# Mutating a nanobody against a Povalibacter MmcQ/YjbR protein

The starting design is a 123-residue nanobody that sits mainly over one loop of its target, an MmcQ/YjbR family DNA-binding protein from Povalibacter.

Target sequence: MIRTDEVIRLAMALPGTDEHDHWGHRGFRVGEHTYAVLWPVESIAILKLSQDDQHALLSMDPYTFTVDQWAEQGWTKVLLKGITSSDFADQLERAWRLVAPKSALKALDARRG

Starting nanobody: QVQLQESGGGLVQAGGSLRVSCAASGRLSSSYIMAWFRQAPGKEREFLAAMFSDGSTAYGDSVRGRFTISRDYAKNSVDLQLDGLRPEDTAVYYCAAVPSSDFFDPLSRIKYWGQGTQVTVSS

Folding the sequences together gives this model.
């Protein structure tokens, strides 16, 4: 399980991330590209993932990971109660990497050595 | 090429109810999100509620539990029931239509708005 305040901290730690309102919920973007949305009352995050990553997660844990009408765009619902903080951080970074510009990618990679 | 018209606004006492309606005059496919926003004097436009093409709904935090969005398929309209009204709910209420494919775009990119209907809540 990951708490919603941890989701926010993880997203805001990724280089270039800006928070914005998304249908009354918390959206996270880098540049002009939203890569995650947090629905804190519902305890759901929605991540933009590659088709391969999405399909793997749906096959592996269909209780935690679901999709609806935006599946073809890579949007993947994550039940926050069903995932660890470390696993969520990994998926969140994958989402961010799909849309982040090269300067942001370079900034994160430099932090990791 | 979607034209939206709100109706049902008016003056109501605190604690009262109103129902606002959003009628579309262009062809709306089942692929549109219909949404309600409001704008109070001196404030930014605020998201209230959405009806998605699959019939699911979302609500802004300030109105959750008090406002209810519903669809009238016969009239091709989306209505917002406003219950437990307070003076701070006084605003112009706007309808918007958003293609479902654009759901994850920033709200600043919404193109199709109605003209608005005034709701005034007296204390």
């Amino acid at each position: 399980m990951i708490r919603t305040d941890e989701v926010i901290r993880l997203a805001m730690a990724l280089p270039g991330t800006d928070e914005h309102d998304h249908w009354g919920h918390r959206g996270f973007r880098v540049g002009e590209h939203t890569y995650a949305v947090l629905w804190p009352v519902e305890s759901i995050a929605i991540l933009k993932l590659s088709q391969d990553d999405q399909h793997a997660l749906l096959s592996m844990d269909p209780y935690t990971f679901t999709v609806d009408q935006w599946a073809e765009q890579g949007w993947t619902k994550v039940l926050l109660k069903g995932i660890t903080s470390s696993d969520f951080a990994d998926q969140l970074e994958r989402a961010w990497r799909l849309v982040a510009p090269k300067s942001a990618l370079k900034a994160l990679d430099a932090r990791r050595g | 090429q979607v034209q939206l018209q709100e109706s049902g606004g008016g003056l109501v006492q605190a604690g009262g109810s109103l129902r606002v309606s959003c009628a579309a005059s262009g062809r709306l496919s089942s692929s549109y999100i219909m949404a309600w926003f409001r704008q109070a004097p001196g404030k930014e436009r605020e998201f209230l509620a959405a009806m998605f093409s699959d019939g699911s709904t979302a609500y802004g935090d300030s109105v959750r539990g008090r406002f209810t969005i519903s669809r009238d398929y016969a009239k091709n309209s989306v209505d917002l029931q406003l219950d437990g009204l307070r003076p701070e709910d006084t605003a112009v209420y706007y309808c918007a239509a958003v293609p479902s494919s654009d759901f994850f775009d920033p709200l600043s990119r919404i193109k199709y708005w109605g003209q608005g209907t005034q709701v005034t809540v007296s204390s």

Numbering runs sequentially along each chain, without an antibody scheme. The binder's Ile33, Ala35, Phe47, Ala50, Val98, Phe103 and Leu107 surround the target's loop residue Trp23. The binder's third variable loop, CDR3, also reaches target Trp70 and Gln73 and sets Phe104 against a largely nonpolar patch.

All structures and effects on binding here are computed estimates, and none has been tested experimentally. Each candidate is made from the running best and compared with it.

## S100E

Binder Ser100, in CDR3, hydrogen-bonds through its backbone to target Trp70. What does a longer, charged glutamate do here?

The candidate ranks about the same and is not kept. Glu100 makes the same backbone bond, which needs no particular side chain.

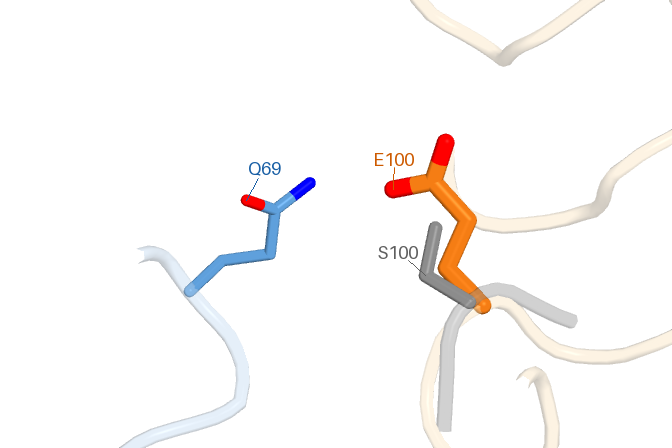
S100E near target Gln69, with the old side chain gray, the new one orange and target residues blue. Dashes in these pictures mark polar contacts in a single prediction; the discussion ignores those that don't recur across predictions.

## S100T and I110V

What if binder Ser100, with its bond to target Trp70, becomes threonine, while Ile110, a CDR3 residue with no lasting target contact, becomes valine?

The pair ranks far worse, and the nanobody can no longer be placed reliably. Branching next to the backbone at 100 might strain the loop, but the two mutations cannot be separated.

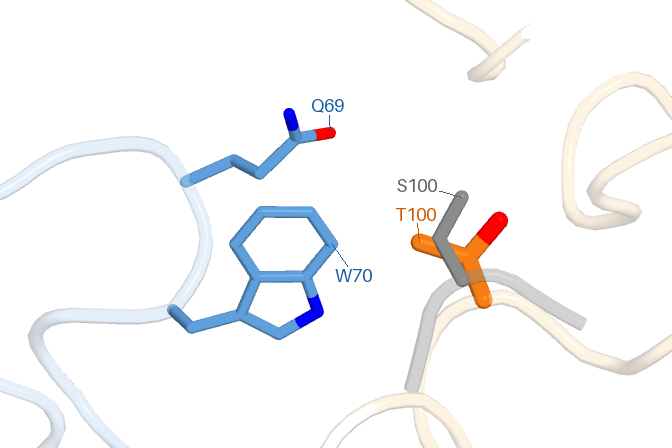
S100T with target Gln69 and Trp70.

## F103Y

Binder Phe103, in CDR3, rests against target His22, Trp23 and Trp70, and its backbone bonds to His22 and Trp23. How does an added hydroxyl fare?

Predicted binding is stronger, and this becomes the running best. Tyr103 keeps those contacts and adds packing and hydrogen bonds with target His25 and Trp39, so polar partners at the ring's tip probably explain the gain. Binder Phe52 and Ala58 also meet the Trp23 loop, while Ala50 leaves it and Ser101 loses its backbone bond to target Gln73.

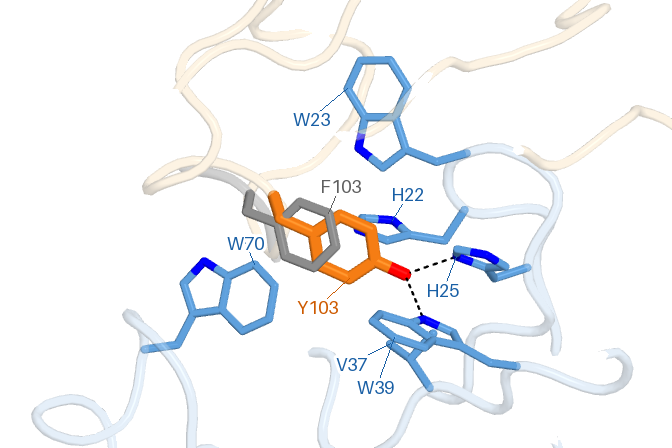
F103Y among target His22, Trp23, His25, Trp39 and Trp70.

## A58P, S100A and I110N

In the running best, binder Ala58 in CDR2 lies against target Gly24 and His25, Ser100 bonds to Trp70, and Ile110 now touches Trp23. What follows from proline, alanine and asparagine, respectively?

The modelled interface deteriorates, and the set is dropped. Ala100 keeps the backbone bond, but Pro58 touches only target His25, Asn110 makes no lasting contact, and Tyr103 loses its backbone bond to Trp23. A looser hold on that loop is a plausible cause, though no single mutation can be blamed.

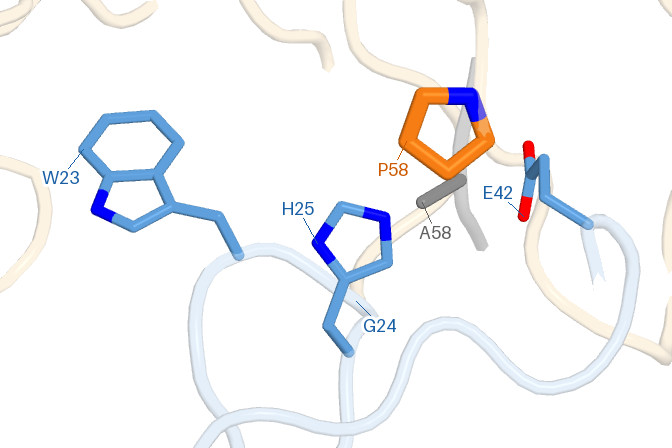
A58P beside target Trp23, Gly24 and His25.

## S101A and L107Y

Within CDR3, binder Ser101 only grazes target Gln69 and Trp70, while Leu107 leans on Trp23. What do alanine at 101 and tyrosine at 107 bring?

The combination is computed to be favorable, and both mutations carry forward. Ala101 stays peripheral. Tyr107 still packs against target Trp23 and adds hydrogen bonds to its backbone and to Asp21. A ring with a polar tip seems to suit this site, although the pair shares the credit.

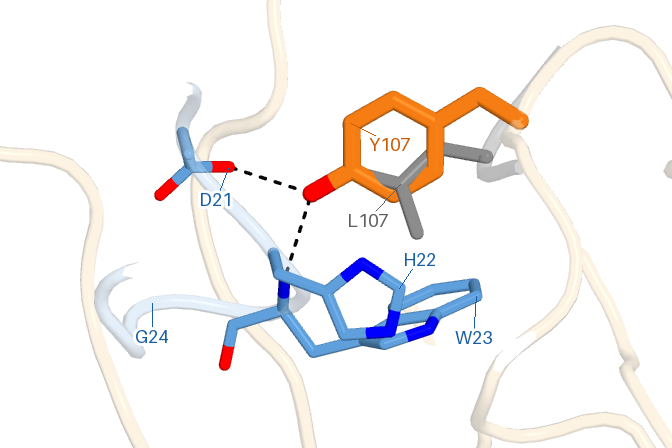
L107Y with target Asp21, His22, Trp23 and Gly24.

## F104L

Binder Phe104 lies against target Val37, Ile46, Trp70 and Trp75. How does leucine compare?

It ranks far worse, with no dependable binding arrangement. Leucine is also hydrophobic, but probably lacks the reach and flat face needed to cover this patch.

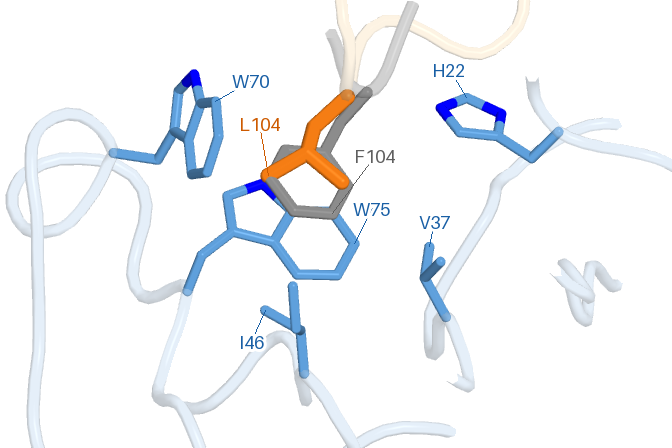
F104L with target Val37, Ile46, Trp70 and Trp75.

## S31D, Y103M and F104L

Binder Ser31, in CDR1, brushes target Gln69; Tyr103 engages His22, Trp23, His25, Trp39 and Trp70; and Phe104 covers the nonpolar patch. What happens with aspartate, methionine and leucine in their places?

Predicted binding is far weaker, and the complex has no convincing geometry. F104L does this by itself, so little can be learned about the other two mutations.

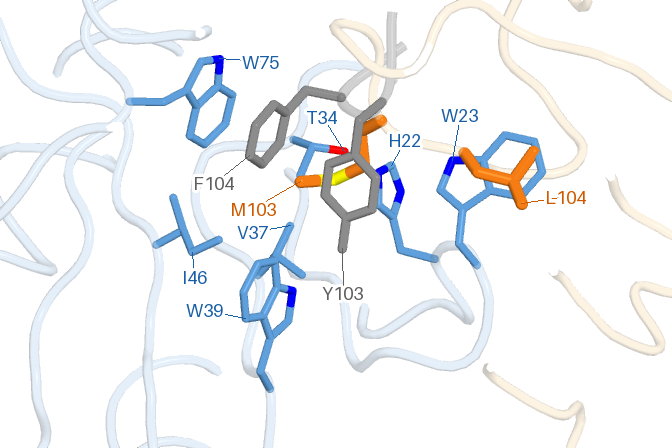
Y103M and F104L laid onto the earlier design's pose, near target His22, Trp23, Val37, Trp39 and Trp75.

## S100E alongside Tyr103, Ala101 and Tyr107

Binder Ser100 still bonds through its backbone to target Trp70. What does glutamate do among its present neighbors?

This time the candidate ranks better and becomes the running best. The backbone bond persists, Ala101 gains one to target Gln73, Phe104 reaches His22, and Ala50 returns to Trp23, while binder Phe52 and Ala58 give up packing on that loop. The benefit may come from how CDR3 settles, and it appears to depend on the surrounding sequence.

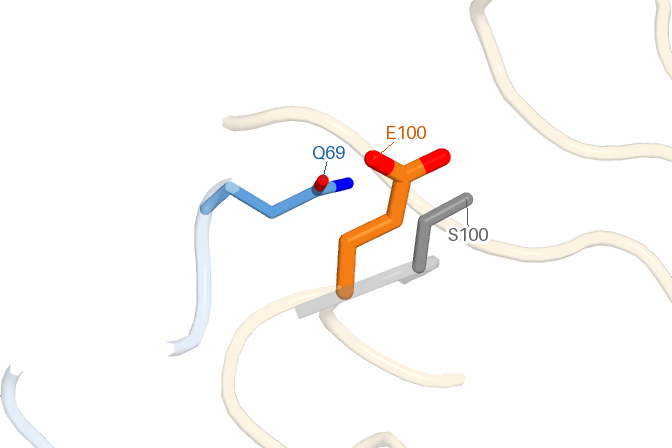
S100E beside target Gln69.

## V98T

Binder Val98, early in CDR3, packs against target Trp23. Does a threonine of similar shape behave the same way?

The mutation is predicted to be very harmful. Thr98 still touches Trp23, but the contacts just gained by binder Ala50, Ala101 and Phe104 disappear, and others form around target Gly24 and His25. Putting a hydroxyl in the nonpolar lining around the tryptophan is probably costly.

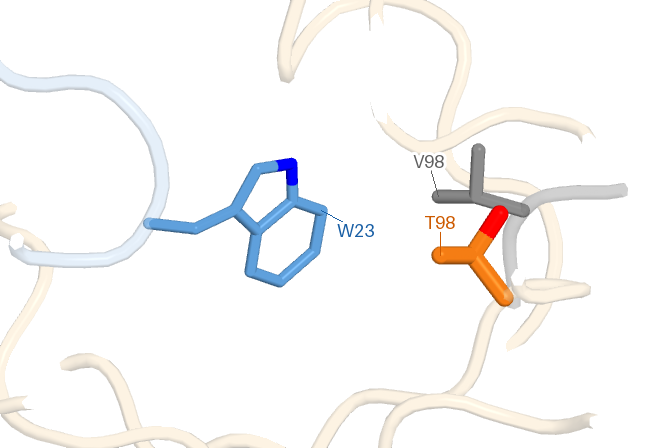
V98T against target Trp23.

## Y59W and V98T

Binder Tyr59, in CDR2, skims target Gly24. What if it becomes tryptophan while Val98, against target Trp23, becomes threonine?

This candidate ranks far worse, and the nanobody shifts position. The Trp59 backbone bonds to target Glu42 and Thr98 stays on Trp23, but binder Ala101 and Tyr103 lose backbone bonds to target Gln73 and Trp23. V98T alone could account for the poor ranking, leaving tryptophan's share uncertain.

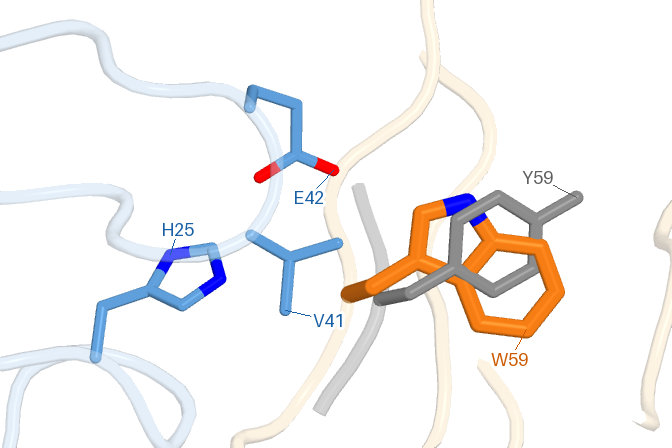
Y59W near target His25, Val41 and Glu42, with the old binder laid onto the new pose.

## A58N

Binder Ala58 now has only a glancing contact with target Trp23. What does asparagine's amide change?

The mutation is predicted to be harmless but no real help, so the running best stands. Asn58 hydrogen-bonds to target His25 and the Trp23 backbone, while binder Ser108 loses a bond to target Glu32. The new bonds may merely repay that loss and the cost of shedding water.

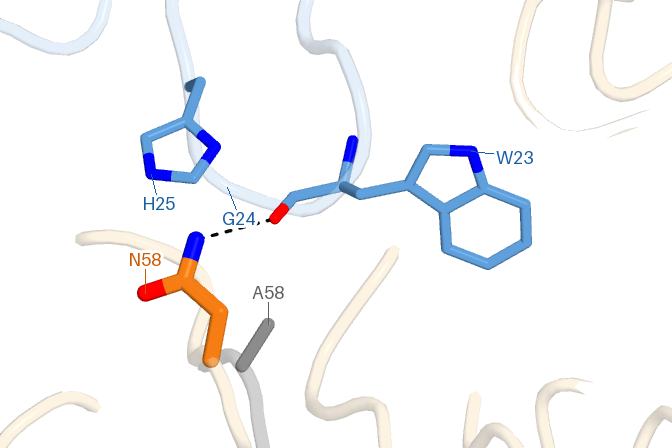
A58N with target Trp23, Gly24 and His25.

## Y103V

Binder Tyr103 currently packs against target His22, Trp23 and Trp70, with backbone bonds to the first two. What is the effect of valine?

Predicted binding is much weaker, and no trustworthy placement emerges. A short, branched side chain probably cannot bridge these target rings as tyrosine or phenylalanine does.

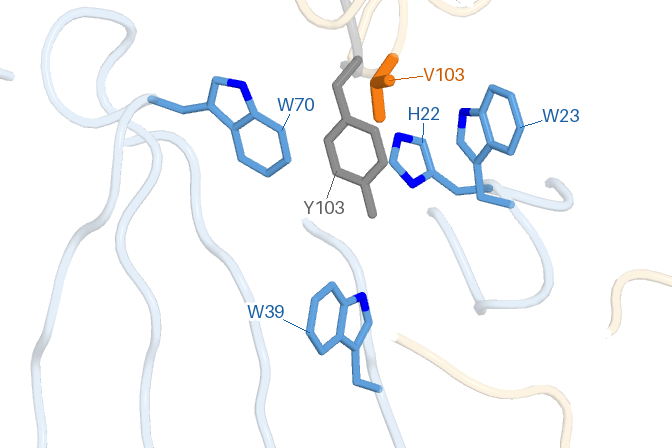
Y103V among target His22, Trp23, Trp39 and Trp70.

## Y107F

Binder Tyr107 packs against target Trp23 and hydrogen-bonds to its backbone and to Asp21. How much does the hydroxyl matter?

Removing it is computed to be highly unfavorable. The nanobody moves, Phe107 lies against target Glu32 instead, and backbone bonds from Ala101 and Tyr103 to target Gln73 and Trp23 go. Since only the hydroxyl differs, its bonds likely hold the ring in place.

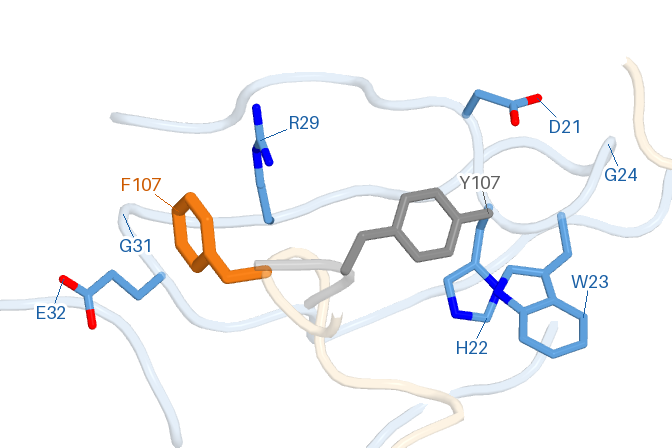
Y107F with target Asp21, Trp23 and Glu32.

## A50S, Y103R and Y107W

Binder Ala50 in CDR2, Tyr103 and Tyr107 all touch target Trp23, and both tyrosines hydrogen-bond to that stretch of the target. What do serine, arginine and tryptophan do there, respectively?

The trio ranks far worse and yields no credible complex. Added polarity, a charge among aromatic rings and the loss of the hydroxyl at 107 could each contribute.

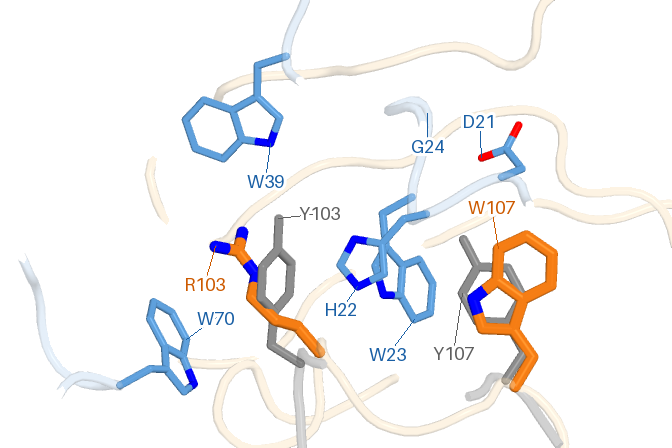
Y103R and Y107W near target Asp21, His22, Trp23 and Trp70.

## A101F and F104R

Binder Ala101 bonds through its backbone to target Gln73, and Phe104 contacts His22, Val37, Ile46, Trp70 and Trp75. What about phenylalanine at 101 and arginine at 104?

Binding is predicted to be far weaker, and the nanobody's position becomes uncertain. A charge on the nonpolar patch is a likely problem, but bulk at 101 may matter too.

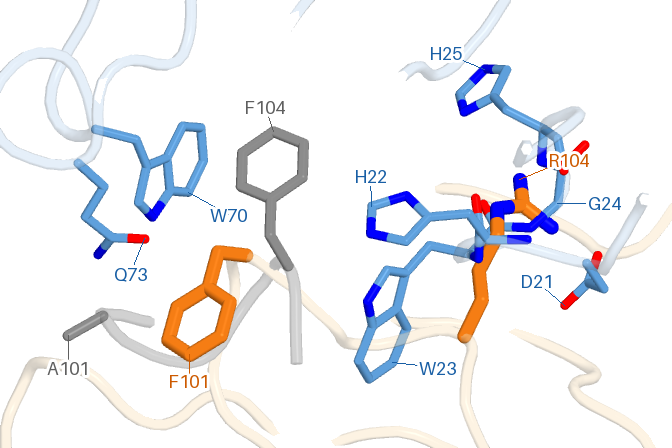
A101F and F104R laid onto the earlier design's pose, near target His22, Trp23, Trp70 and Gln73.

## A58L and Y59W

Binder Ala58 and Tyr59 lightly touch target Trp23 and Gly24. What comes of enlarging them to leucine and tryptophan?

The modelled interface deteriorates sharply as the nanobody shifts. Leu58 packs against target His25 and Trp39, and the Trp59 backbone bonds to His25 and Glu42, but the backbone bonds to target Gln73 and Trp23 are again lost. Both candidates containing Y59W move this way, which casts suspicion on it without isolating it.

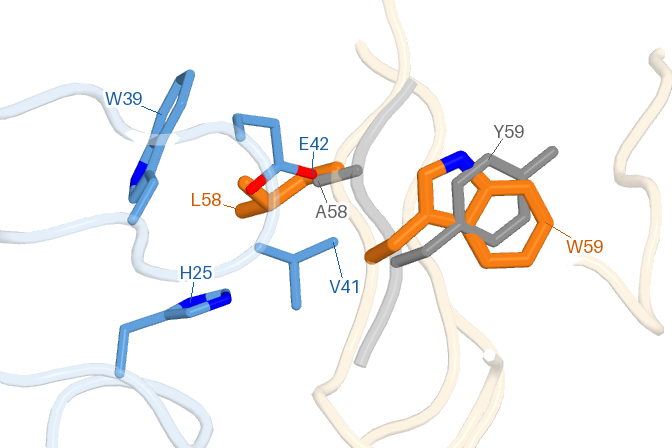
A58L and Y59W near target His25, Trp39 and Glu42, with the old binder laid onto the new pose.

## F104I

Binder Phe104 spans the target patch from His22 to Trp75. How does isoleucine serve there?

It ranks far worse, leaving no well-defined complex. Together with the leucine result, this suggests that the patch needs a broad ring as well as hydrophobicity.

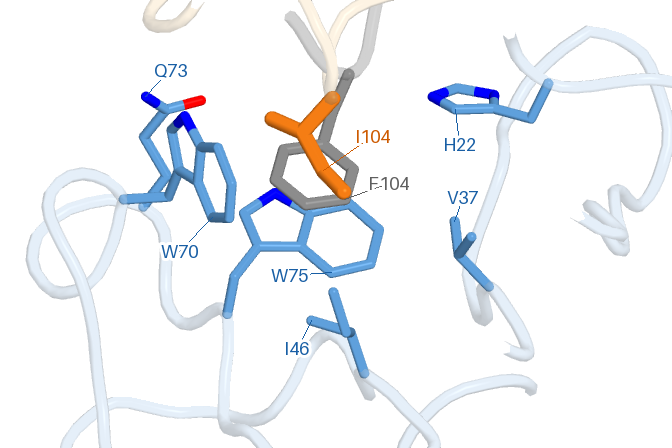
F104I with target His22, Val37, Ile46, Trp70 and Trp75.

## A58L, D105L and R109K

Binder Ala58 grazes target Trp23, while Asp105 and Arg109 in CDR3 make no lasting target contact. What results from leucine at 58 and 105 and lysine at 109?

The modelled interface improves, and all three mutations enter the running best. Leu58 packs against target Trp39 and binder Phe52 gains contact with Trp70, while Leu105 and Lys109 still have no steady partner on the target. The wider nonpolar contact is a plausible reason, though indirect effects from CDR3 remain possible.

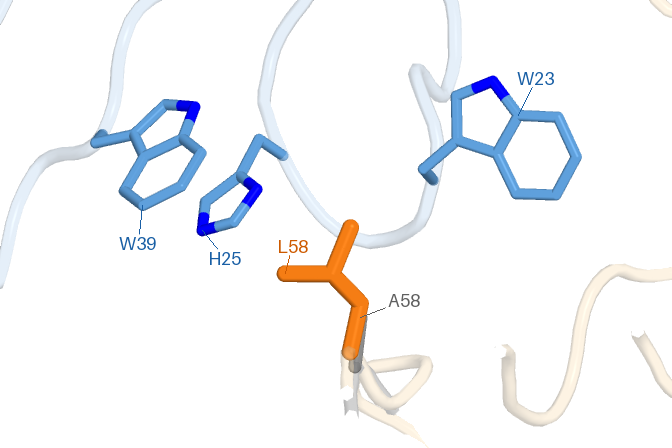
A58L with target Trp23, His25 and Trp39.

## A50Y

Binder Ala50 sits against target Trp23. What does a much larger tyrosine do?

The candidate ranks worse and is set aside. Tyr50 touches Trp23, and binder Leu58 and Tyr107 gain packing on target His25 and Asp21. However, Ile33 loses Trp23, and Glu100 loses a hydrogen bond it has been making to target Gln69. The large ring probably crowds the tryptophan's pocket.

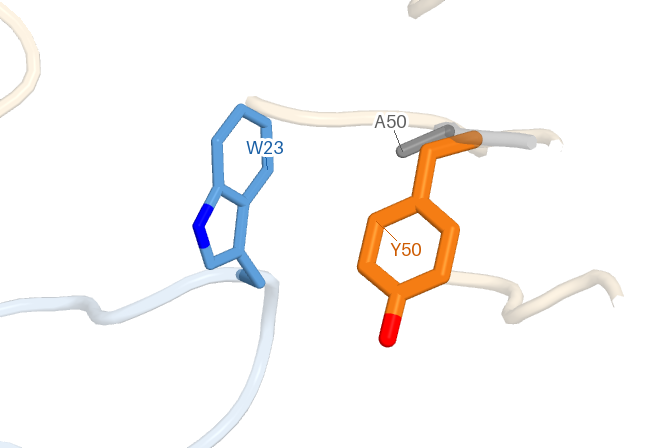
A50Y against target Trp23.

## The resulting design

The best design overall carries A58L, S100E, S101A, F103Y, D105L, Y107 in place of Leu107, and R109K. It ranks far better than the start, and its interface is predicted with confidence.

Final nanobody: QVQLQESGGGLVQAGGSLRVSCAASGRLSSSYIMAWFRQAPGKEREFLAAMFSDGSTLYGDSVRGRFTISRDYAKNSVDLQLDGLRPEDTAVYYCAAVPEADYFLPYSKIKYWGQGTQVTVSS

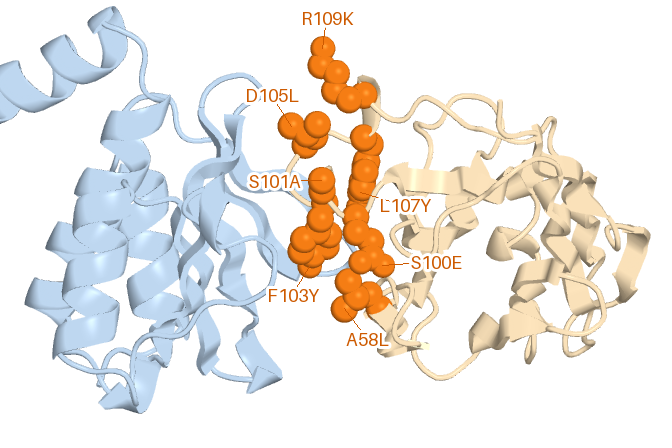
The final complex, with the target pale blue, the binder pale orange and side chains that differ from the start as orange spheres.

## What this target wants from a binder

The predictions favor a snug, nonpolar pocket for target Trp23, lined by binder Ile33, Ala35, Phe37, Phe47, Ala50 and Val98. They favor keeping position 50 small and position 98 free of a hydroxyl.

They also favor aromatic side chains in CDR3. Tyrosine at 103 bridges target His22, Trp23 and Trp70. Phenylalanine at 104 covers Val37, Ile46, Trp70 and Trp75. Tyrosine at 107 packs against Trp23, with a hydroxyl for Asp21 and the Trp23 backbone.

At the edges, the favored design has Glu100 bonding to target Gln69 and Trp70, the Ala101 backbone bonding to Gln73, and Phe52 and Leu58 resting on Trp70 and Trp39. The case for glutamate depends on its neighbors, and Ala101 and Leu58 appear only in combination with other mutations.

The predictions argue against smaller aliphatic side chains at 103 or 104, against phenylalanine at 107 and, less certainly, against tryptophan at 59. Extra contacts earn little in these models when they come at the expense of the Trp23 pocket or the backbone bonds of CDR3.